# Antibody substitutions against a Cyanovirin-N domain-containing protein

This site on the Cyanovirin-N domain-containing protein of *Rhizoctonia solani* posed a mixed chemical problem: exposed aromatic and aliphatic side chains lay among glycines and charged loops. A binder had to cover nonpolar surface while accommodating the polar groups beside it. All structures and binding effects here were computed, not measured.

Target sequence: MPDLRSFDTCQNMRIKQYNWLVATTTTHSGQEAESEIDLNEFIGMGGVKAYWGGRNLSLFSTHLRMDGTVLQFTMVKMSGPKYDPIIEYEDGSINLKEHIWVDHEGKLVYVS

Starting antibody Fv: VH: QVQLVQSGAEVKKPGASVKVSCKASGYTFSYYLYSWVRQAPGQGLEWMGVINPRGITRYAQKLQGRVTMTTDTSTSTAYMELRSLRSDDTAVYYCARVYSYALDVWGQGTTVTVSS VL: DIQMTQSPSSLSASVGDRVTITCRASEDIIFFLSWYQQKPGKAPKLLIYATDKLETGVPSRFSGSGSGTDFTLTISSLQPEDFATYYCQQDFSDPTFGQGTKLEIK

Co-folded model of the target and the binder:
């Protein structure tokens, strides 16, 4: 496998269009690049928890935002009777450096 | 009562489009996601895609480019449009509410027949 | 896509029998598996979600079990109203359904 660099070497990490992680990366030769990766392809939701390897996180959450390498989001928590649920909002997070890396061409990649 | 009521049956020719509506009642529409599932005559269930309350969609790869899902929160209605219809699009089309990643409330189904 | 394979494709059983239907995923889906019942001319009805959680109003004779790739729906004492087609569905990734199991009453 090519050498991969940590996601925490990136700058300007942000969310675009609800589900796209965008960051300024560096190629192997030191050139700056912009790279995007669709978080909905490898992060999902189950209940109030995010899961690596699932899909469609942003469909089941709102306000995806970056704090350094940490993705933060808001979830809907439902309890009580199904047709008259109590609705609460909870914040959650997942550290993207656990599975997001930068390849030698400066592209963001998901490694399971 | 919690329910989804779909628009009536449609007969279409190949190349046409169809738009099916799915009106929710008995609960807060904007808290849920809506999936569309179809079933060809004598066959199993096929997931088509999903839309969330903010209009974010995910479509089955087979249908990408031919399907559009939308919602209208003011009327508590979800819509599915399938374009460039072919004879193998003949099916019953269901909308369903997503709860805990399962499809807990289903519409009654809309039969779409595509024939020359 | 994650493929879901149900077994058997069909079966006949008598009222009072214990019935077992299995569902195998082509990849690990942890516990993201649901079961649906469909009677002729009707929309599917959710029975079980998250592998083993019983949907509201579903009789307790229905139960689900499994994890990873292998899942089972069990009807502990078959009733006349239980003849139908049963589908499993994974929702760990983009949802896919099993091909269905038709249960007929002898």
């Amino acid at each position: 496998m090519p050498d991969l660099r940590s996601f925490d070497t990136c700058q300007n990490m942000r969310i675009k269009q609800y589900n796209w992680l965008v960051a300024t990366t560096t190629t192997h030769s030191g050139q700056e690049a912009e790279s995007e990766i669709d978080l909905n392809e490898f992060i999902g939701m189950g209940g109030v928890k995010a899961y690596w390897g699932g899909r469609n996180l942003s469909l089941f959450s709102t306000h995806l935002r970056m704090d350094g390498t940490v993705l933060q989001f808001t979830m809907v928590k439902m309890s009580g009777p199904k047709y008259d649920p109590i609705i609460e909002y909870e914040d959650g997070s997942i550290n993207l450096k656990e599975h997001i890396w930068v390849d030698h061409e400066g592209k963001l990649v998901y490694v399971s | 009562q919690v329910q989804l009521v779909q628009s009536g049956a449609e007969v279409k020719k190949p190349g046409a489009s169809v738009k099916v509506s799915c009106k929710a009642s008995g609960y807060t529409f904007s808290y849920y996601l809506y999936s569309w599932v179809r079933q060809a005559p004598g066959q199993g269930l096929e997931w088509m895609g999903v839309i969330n309350p903010r209009g974010i969609t995910r479509y089955a790869q087979k249908l990408q480019g031919r399907v559009t899902m939308t919602t209208d929160t003011s009327t508590s209605t979800a819509y599915m449009e399938l374009r460039s219809l072919r004879s193998d699009d003949t099916a019953v089309y269901y909308c369903a509410r997503v709860y805990s990643y399962a499809l807990d409330v289903w519409g009654q189904g809309t039969t779409v027949t595509v024939s020359s | 896509d994650i493929q879901m394979t149900q077994s058997p494709s069909s079966l006949s059983a008598s009222v009072g029998d214990r019935v077992t239907i299995t569902c195998r995923a082509s990849e690990d889906i942890i516990f993201f598996l649901s079961w649906y019942q469909q009677k002729p001319g009707k929309a599917p009805k959710l029975l079980i979600y998250a592998t083993d959680k019983l949907e509201t109003g579903v009789p307790s004779r229905f139960s689900g079990s499994g994890s990873g790739t292998d899942f089972t729906l069990t009807i502990s004492s078959l009733q006349p109203e239980d003849f139908a087609t049963y589908y499993c569905q994974q929702d760990f990734s983009d949802p896919t359904f099993g091909q269905g199991t038709k249960l007929e009453i002898k």

HC and LC mark the antibody's heavy and light chains. Numbering runs sequentially along each chain.

## HC Tyr99 to Trp

Predicted binding was reduced by HC Tyr99 to Trp. The CDR-H3 tyrosine had rested against target Met78. The larger indole may not have fitted, but the variant could not be placed reliably, and the starting design remained the template.

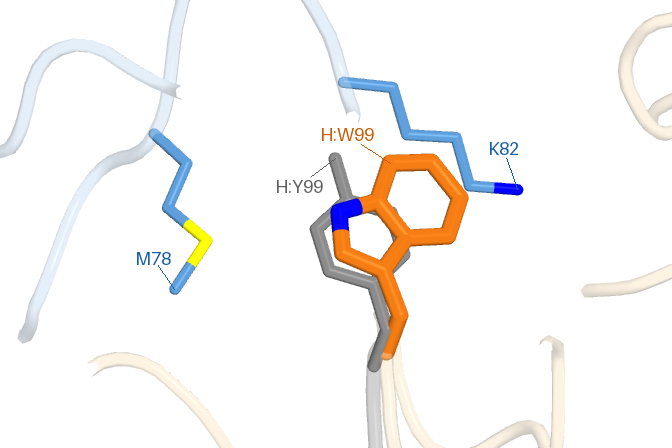
HC Tyr99 (gray) to Trp (orange), with target Met78 and Lys82 in blue. Dashes in these pictures mark polar contacts in a single prediction; the text follows the consensus of the predictions, so the two can differ.

## LC Phe31 to Tyr

With LC Phe31 to Tyr, the modelled interface improved. In CDR-L1, phenylalanine had only grazed target Tyr51, whereas tyrosine hydrogen-bonded to it, a plausible benefit of the added hydroxyl. LC Phe92 also gained contact with that ring. This variant became the template.

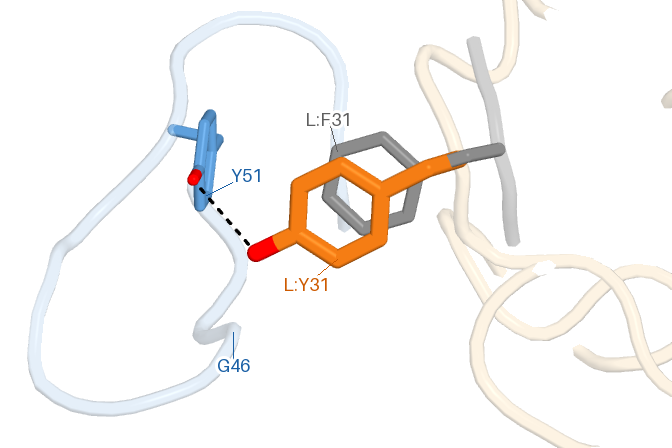
LC Phe31 to Tyr, with target Gly46 and Tyr51.

## HC Tyr31 to His and HC Tyr101 to Leu

Together, HC Tyr31 to His and HC Tyr101 to Leu left predicted binding essentially unchanged. Histidine preserved the CDR-H1 contact with target Ile87. In CDR-H3, leucine lost target Met45 and Gly46 but still met Phe60, perhaps the more important partner. Neither substitution was kept.

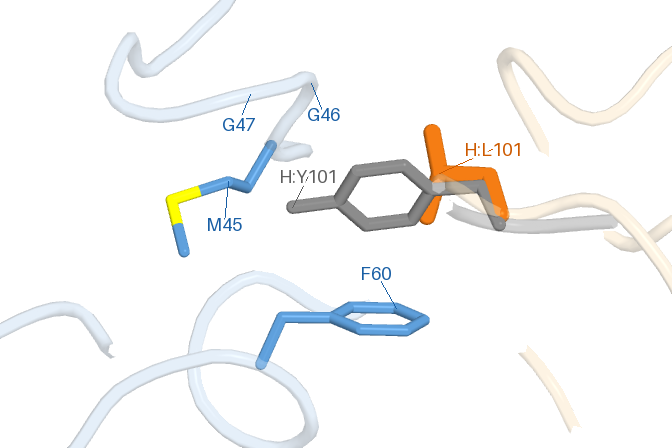
HC Tyr101 to Leu, with target Met45, Gly46, Gly47 and Phe60.

## HC Asp104 to Leu and LC Asp91 to Phe

Combining HC Asp104 to Leu with LC Asp91 to Phe was computed to be strongly favorable. The CDR-H3 leucine gave up a salt bridge to target Lys82 but lay against both Lys82 and Tyr83. In CDR-L3, phenylalanine reached target Phe60, where aspartate had lacked a stable partner.

Replacing two carboxylates probably made these surfaces easier to bury, although CDR-H2 contacts also shifted and this variant alone could not divide the credit. Both substitutions entered the template.

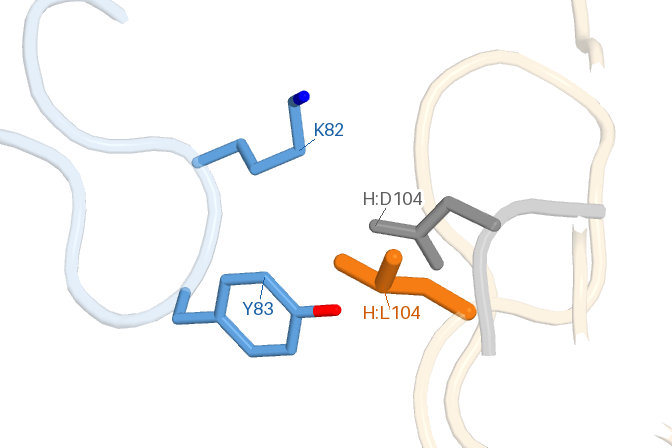
HC Asp104 to Leu, with target Lys82 and Tyr83.

## HC Tyr32 to Leu

HC Tyr32 to Leu was computed to be roughly neutral. This CDR-H1 position kept target Met78 and lost Pro85, suggesting that the ring's extra reach was dispensable. The template retained tyrosine.

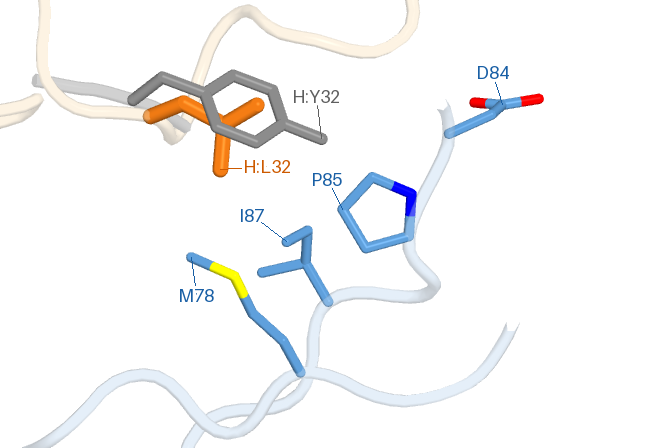
HC Tyr32 to Leu, with target Met78, Asp84, Pro85 and Ile87.

## HC Tyr101 to Pro

HC Tyr101 to Pro made the antibody far less likely to bind, by the model. Tyrosine had contacted target Phe60 and hydrogen-bonded to the Met45 backbone. Proline's short, rigid ring may have removed those contacts or distorted CDR-H3, but no dependable structure emerged. The variant was dropped.

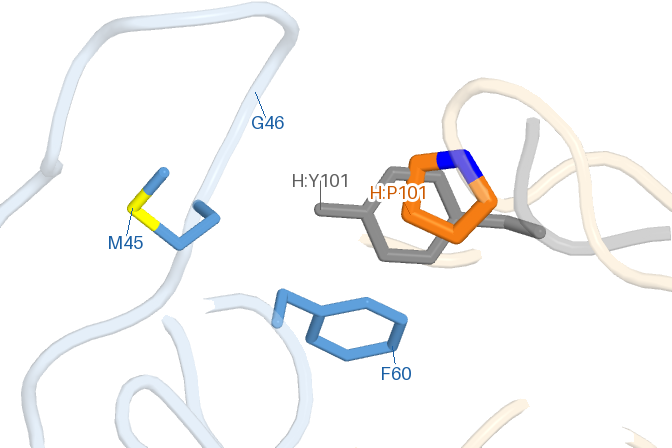
HC Tyr101 to Pro, with target Met45, Gly46 and Phe60.

## HC Leu104 to Asp

The modelled interface deteriorated on reverting HC Leu104 to Asp. The salt bridge to target Lys82 returned, but contact with Tyr83 disappeared, and HC Arg97 lost its hydrogen bonds to both residues' backbones. This isolated a benefit of leucine, which was retained: its packing and the neighboring bonds apparently outweighed a charge pair.

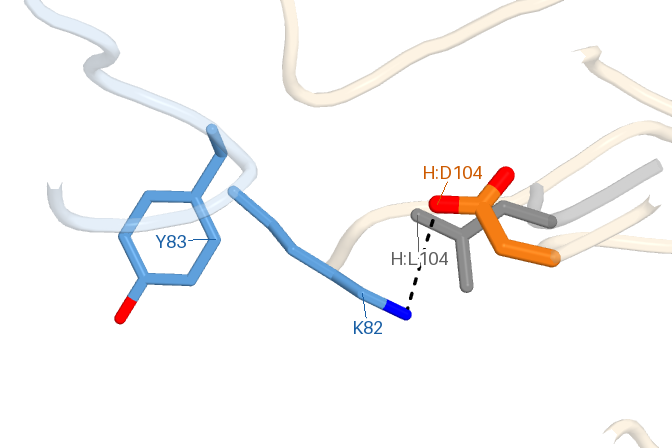
HC Leu104 to Asp, with target Lys82 and Tyr83.

## LC Phe32 to Leu and LC Phe92 to Glu

Pairing LC Phe32 to Leu with LC Phe92 to Glu reduced predicted binding. Leucine only brushed target Tyr51, which the ring had leaned on. Glutamate exchanged packing along target Gly53, Gly54 and Arg55 for a salt bridge to Arg55. Flat rings can lie close to glycine backbones and other aromatics, so either loss could have mattered. Both phenylalanines stayed.

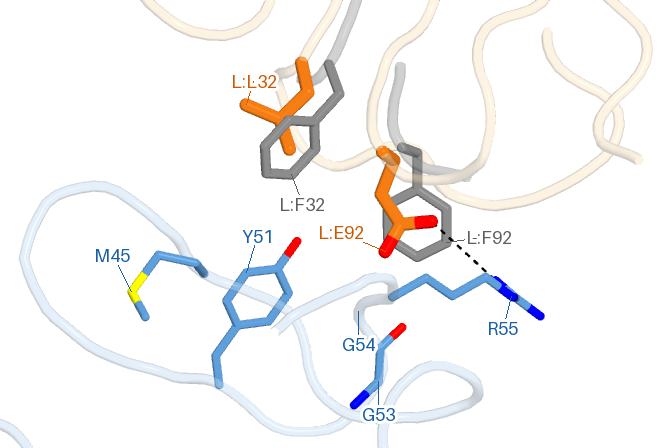
LC Phe32 to Leu and Phe92 to Glu, with target Tyr51, Gly53, Gly54 and Arg55.

## HC Tyr101 to Trp and HC Leu104 to Val

HC Tyr101 to Trp with HC Leu104 to Val was computed to be unfavorable. Tryptophan kept tyrosine's contacts and added packing across target Met45, Gly46 and Gly47. The shorter valine fell away from target Lys82 and Tyr83, and HC Arg97 lost its bond to the Lys82 backbone. Those losses may have dominated, though neither substitution was tested alone. The template stood.

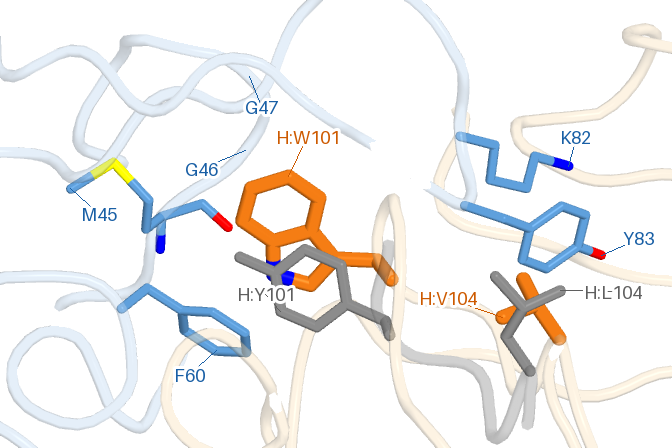
HC Tyr101 to Trp and Leu104 to Val, with target Met45, Phe60, Lys82 and Tyr83.

## HC Leu33 to His

Predicted binding was sharply reduced by HC Leu33 to His. This CDR-H1 residue still met target Leu59 and Phe60, and even added a hydrogen bond to the Leu59 backbone. Burying a polar imidazole against nonpolar side chains probably cost more than that bond returned. HC Asn52 also lost its bond to the target Ser58 backbone. Leucine was kept.

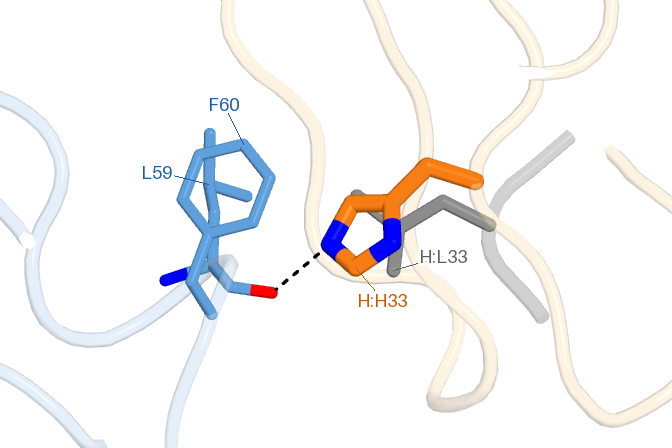
HC Leu33 to His, with target Leu59 and Phe60.

## HC Leu104 to Tyr

After HC Leu104 to Tyr, the modelled interface deteriorated greatly. Tyrosine still contacted target Lys82 and Tyr83, but HC Arg97 again lost both backbone bonds, possibly displaced by the bulky ring. HC Arg58 paired with target Glu41 while approaching the like-charged Arg55. The variant was discarded.

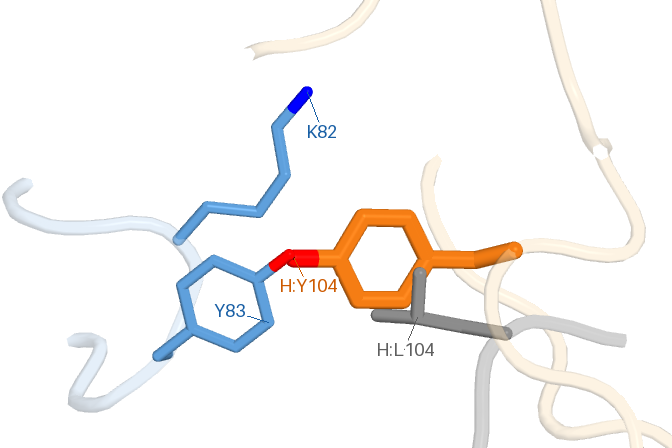
HC Leu104 to Tyr, with target Lys82 and Tyr83.

## LC Asp94 to Asn

LC Asp94 to Asn made little difference to predicted binding. The CDR-L3 hydrogen bond to target Asn56 faded to a glancing contact, while HC Arg58 gained a bond to the same residue, perhaps compensating. Aspartate remained in the template.

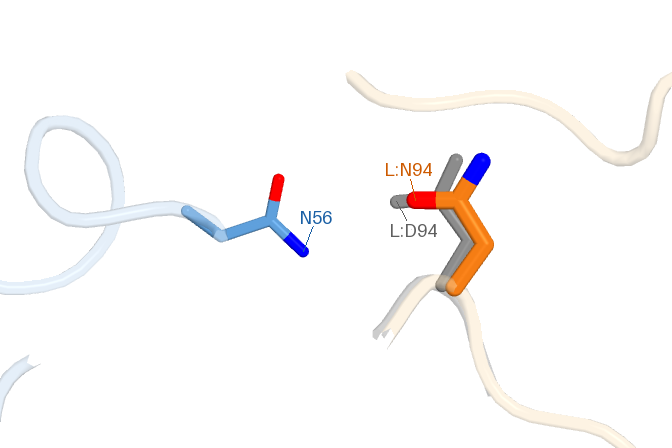
LC Asp94 to Asn, with target Asn56.

## HC Arg54 to Gln and LC Phe92 to Asp

By the model, the variant carrying HC Arg54 to Gln and LC Phe92 to Asp was less likely to bind. In CDR-H2, glutamine still touched target Thr62 but lacked arginine's hydrogen bonds to Thr62 and His63. Aspartate bonded to target Tyr51 but no longer covered Gly53 through Arg55. Either loss could have been responsible, and neither substitution was adopted.

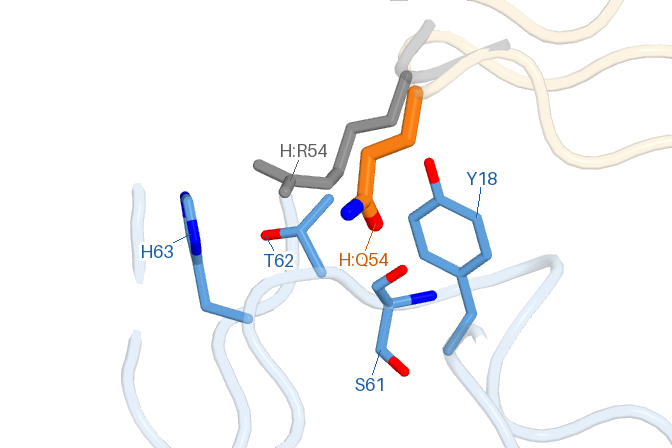
HC Arg54 to Gln, with target Tyr18, Ser61, Thr62 and His63.

## LC Tyr31 to Phe and LC Lys53 to Glu

Predicted binding held about level with LC Tyr31 to Phe and LC Lys53 to Glu. In this template the tyrosine only skimmed target Gly46, and phenylalanine made no lasting contact, so the hydroxyl may have become less important. Neither CDR-L2 residue engaged the target steadily. The template was unchanged.

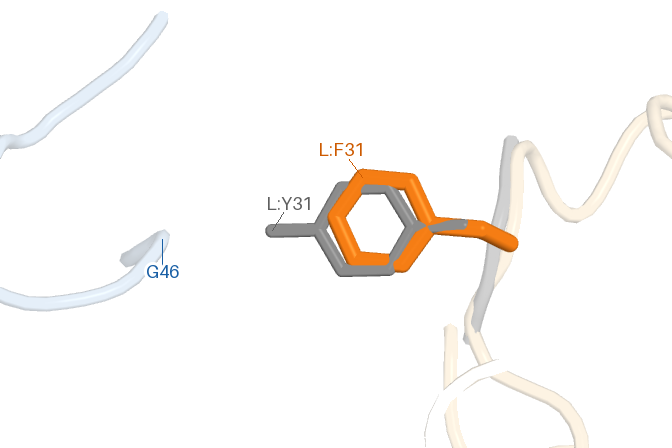
LC Tyr31 to Phe, with target Gly46.

## LC Ser93 to Gly and LC Pro95 to Leu

LC Ser93 to Gly together with LC Pro95 to Leu improved predicted binding. Serine had rested on target Arg55, whereas glycine only grazed Arg55 and Asn56, and neither proline nor leucine held a target contact. These local contacts did not explain the gain, although CDR-L3 may have settled differently. Amid mixed changes elsewhere, HC Arg54 reached target Tyr18 and HC Arg58 formed a salt bridge with target Glu41. Both substitutions were kept.

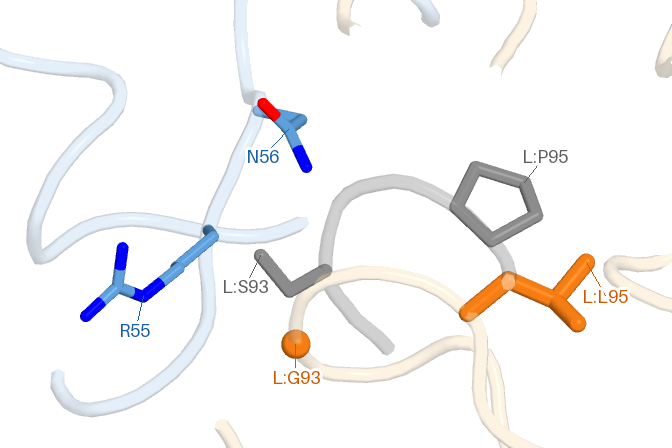
LC Ser93 to Gly and Pro95 to Leu, with target Arg55 and Asn56.

## HC Leu104 with LC Tyr31, Phe91, Gly93 and Leu95

The best design carried these five substitutions. It had a confidently modelled interface and was predicted to be far more likely to bind than the start.

Final sequence: VH: QVQLVQSGAEVKKPGASVKVSCKASGYTFSYYLYSWVRQAPGQGLEWMGVINPRGITRYAQKLQGRVTMTTDTSTSTAYMELRSLRSDDTAVYYCARVYSYALLVWGQGTTVTVSS VL: DIQMTQSPSSLSASVGDRVTITCRASEDIIYFLSWYQQKPGKAPKLLIYATDKLETGVPSRFSGSGSGTDFTLTISSLQPEDFATYYCQQFFGDLTFGQGTKLEIK

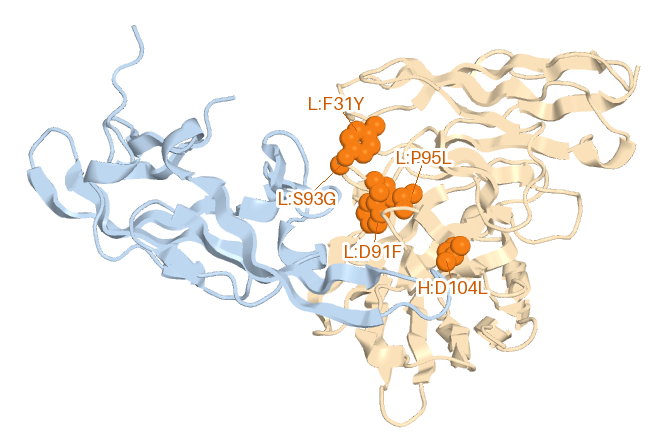
The final complex, with the target pale blue, the binder pale orange and substituted side chains as orange spheres.

The predictions favored nonpolar cover for target Leu59 and Phe60, supplied by HC Leu33, Val50 and Tyr101 and by LC Phe91. Beside target Lys82 and Tyr83, they favored leucine at HC 104, with HC Arg97 bonding to the backbone and LC Glu55 pairing with the lysine. Evidence from paired substitutions also pointed to aromatic rings at LC 32 and 92, over target Tyr51 and the nearby glycines, and to a hydrogen-bonding arginine at HC 54.

The model disfavored histidine at HC 33, tryptophan at HC 99, proline at HC 101, and aspartate or tyrosine at HC 104. Variants that traded nonpolar packing at HC 104 or LC 92 for a salt bridge or hydrogen bond were consistently predicted to bind less well.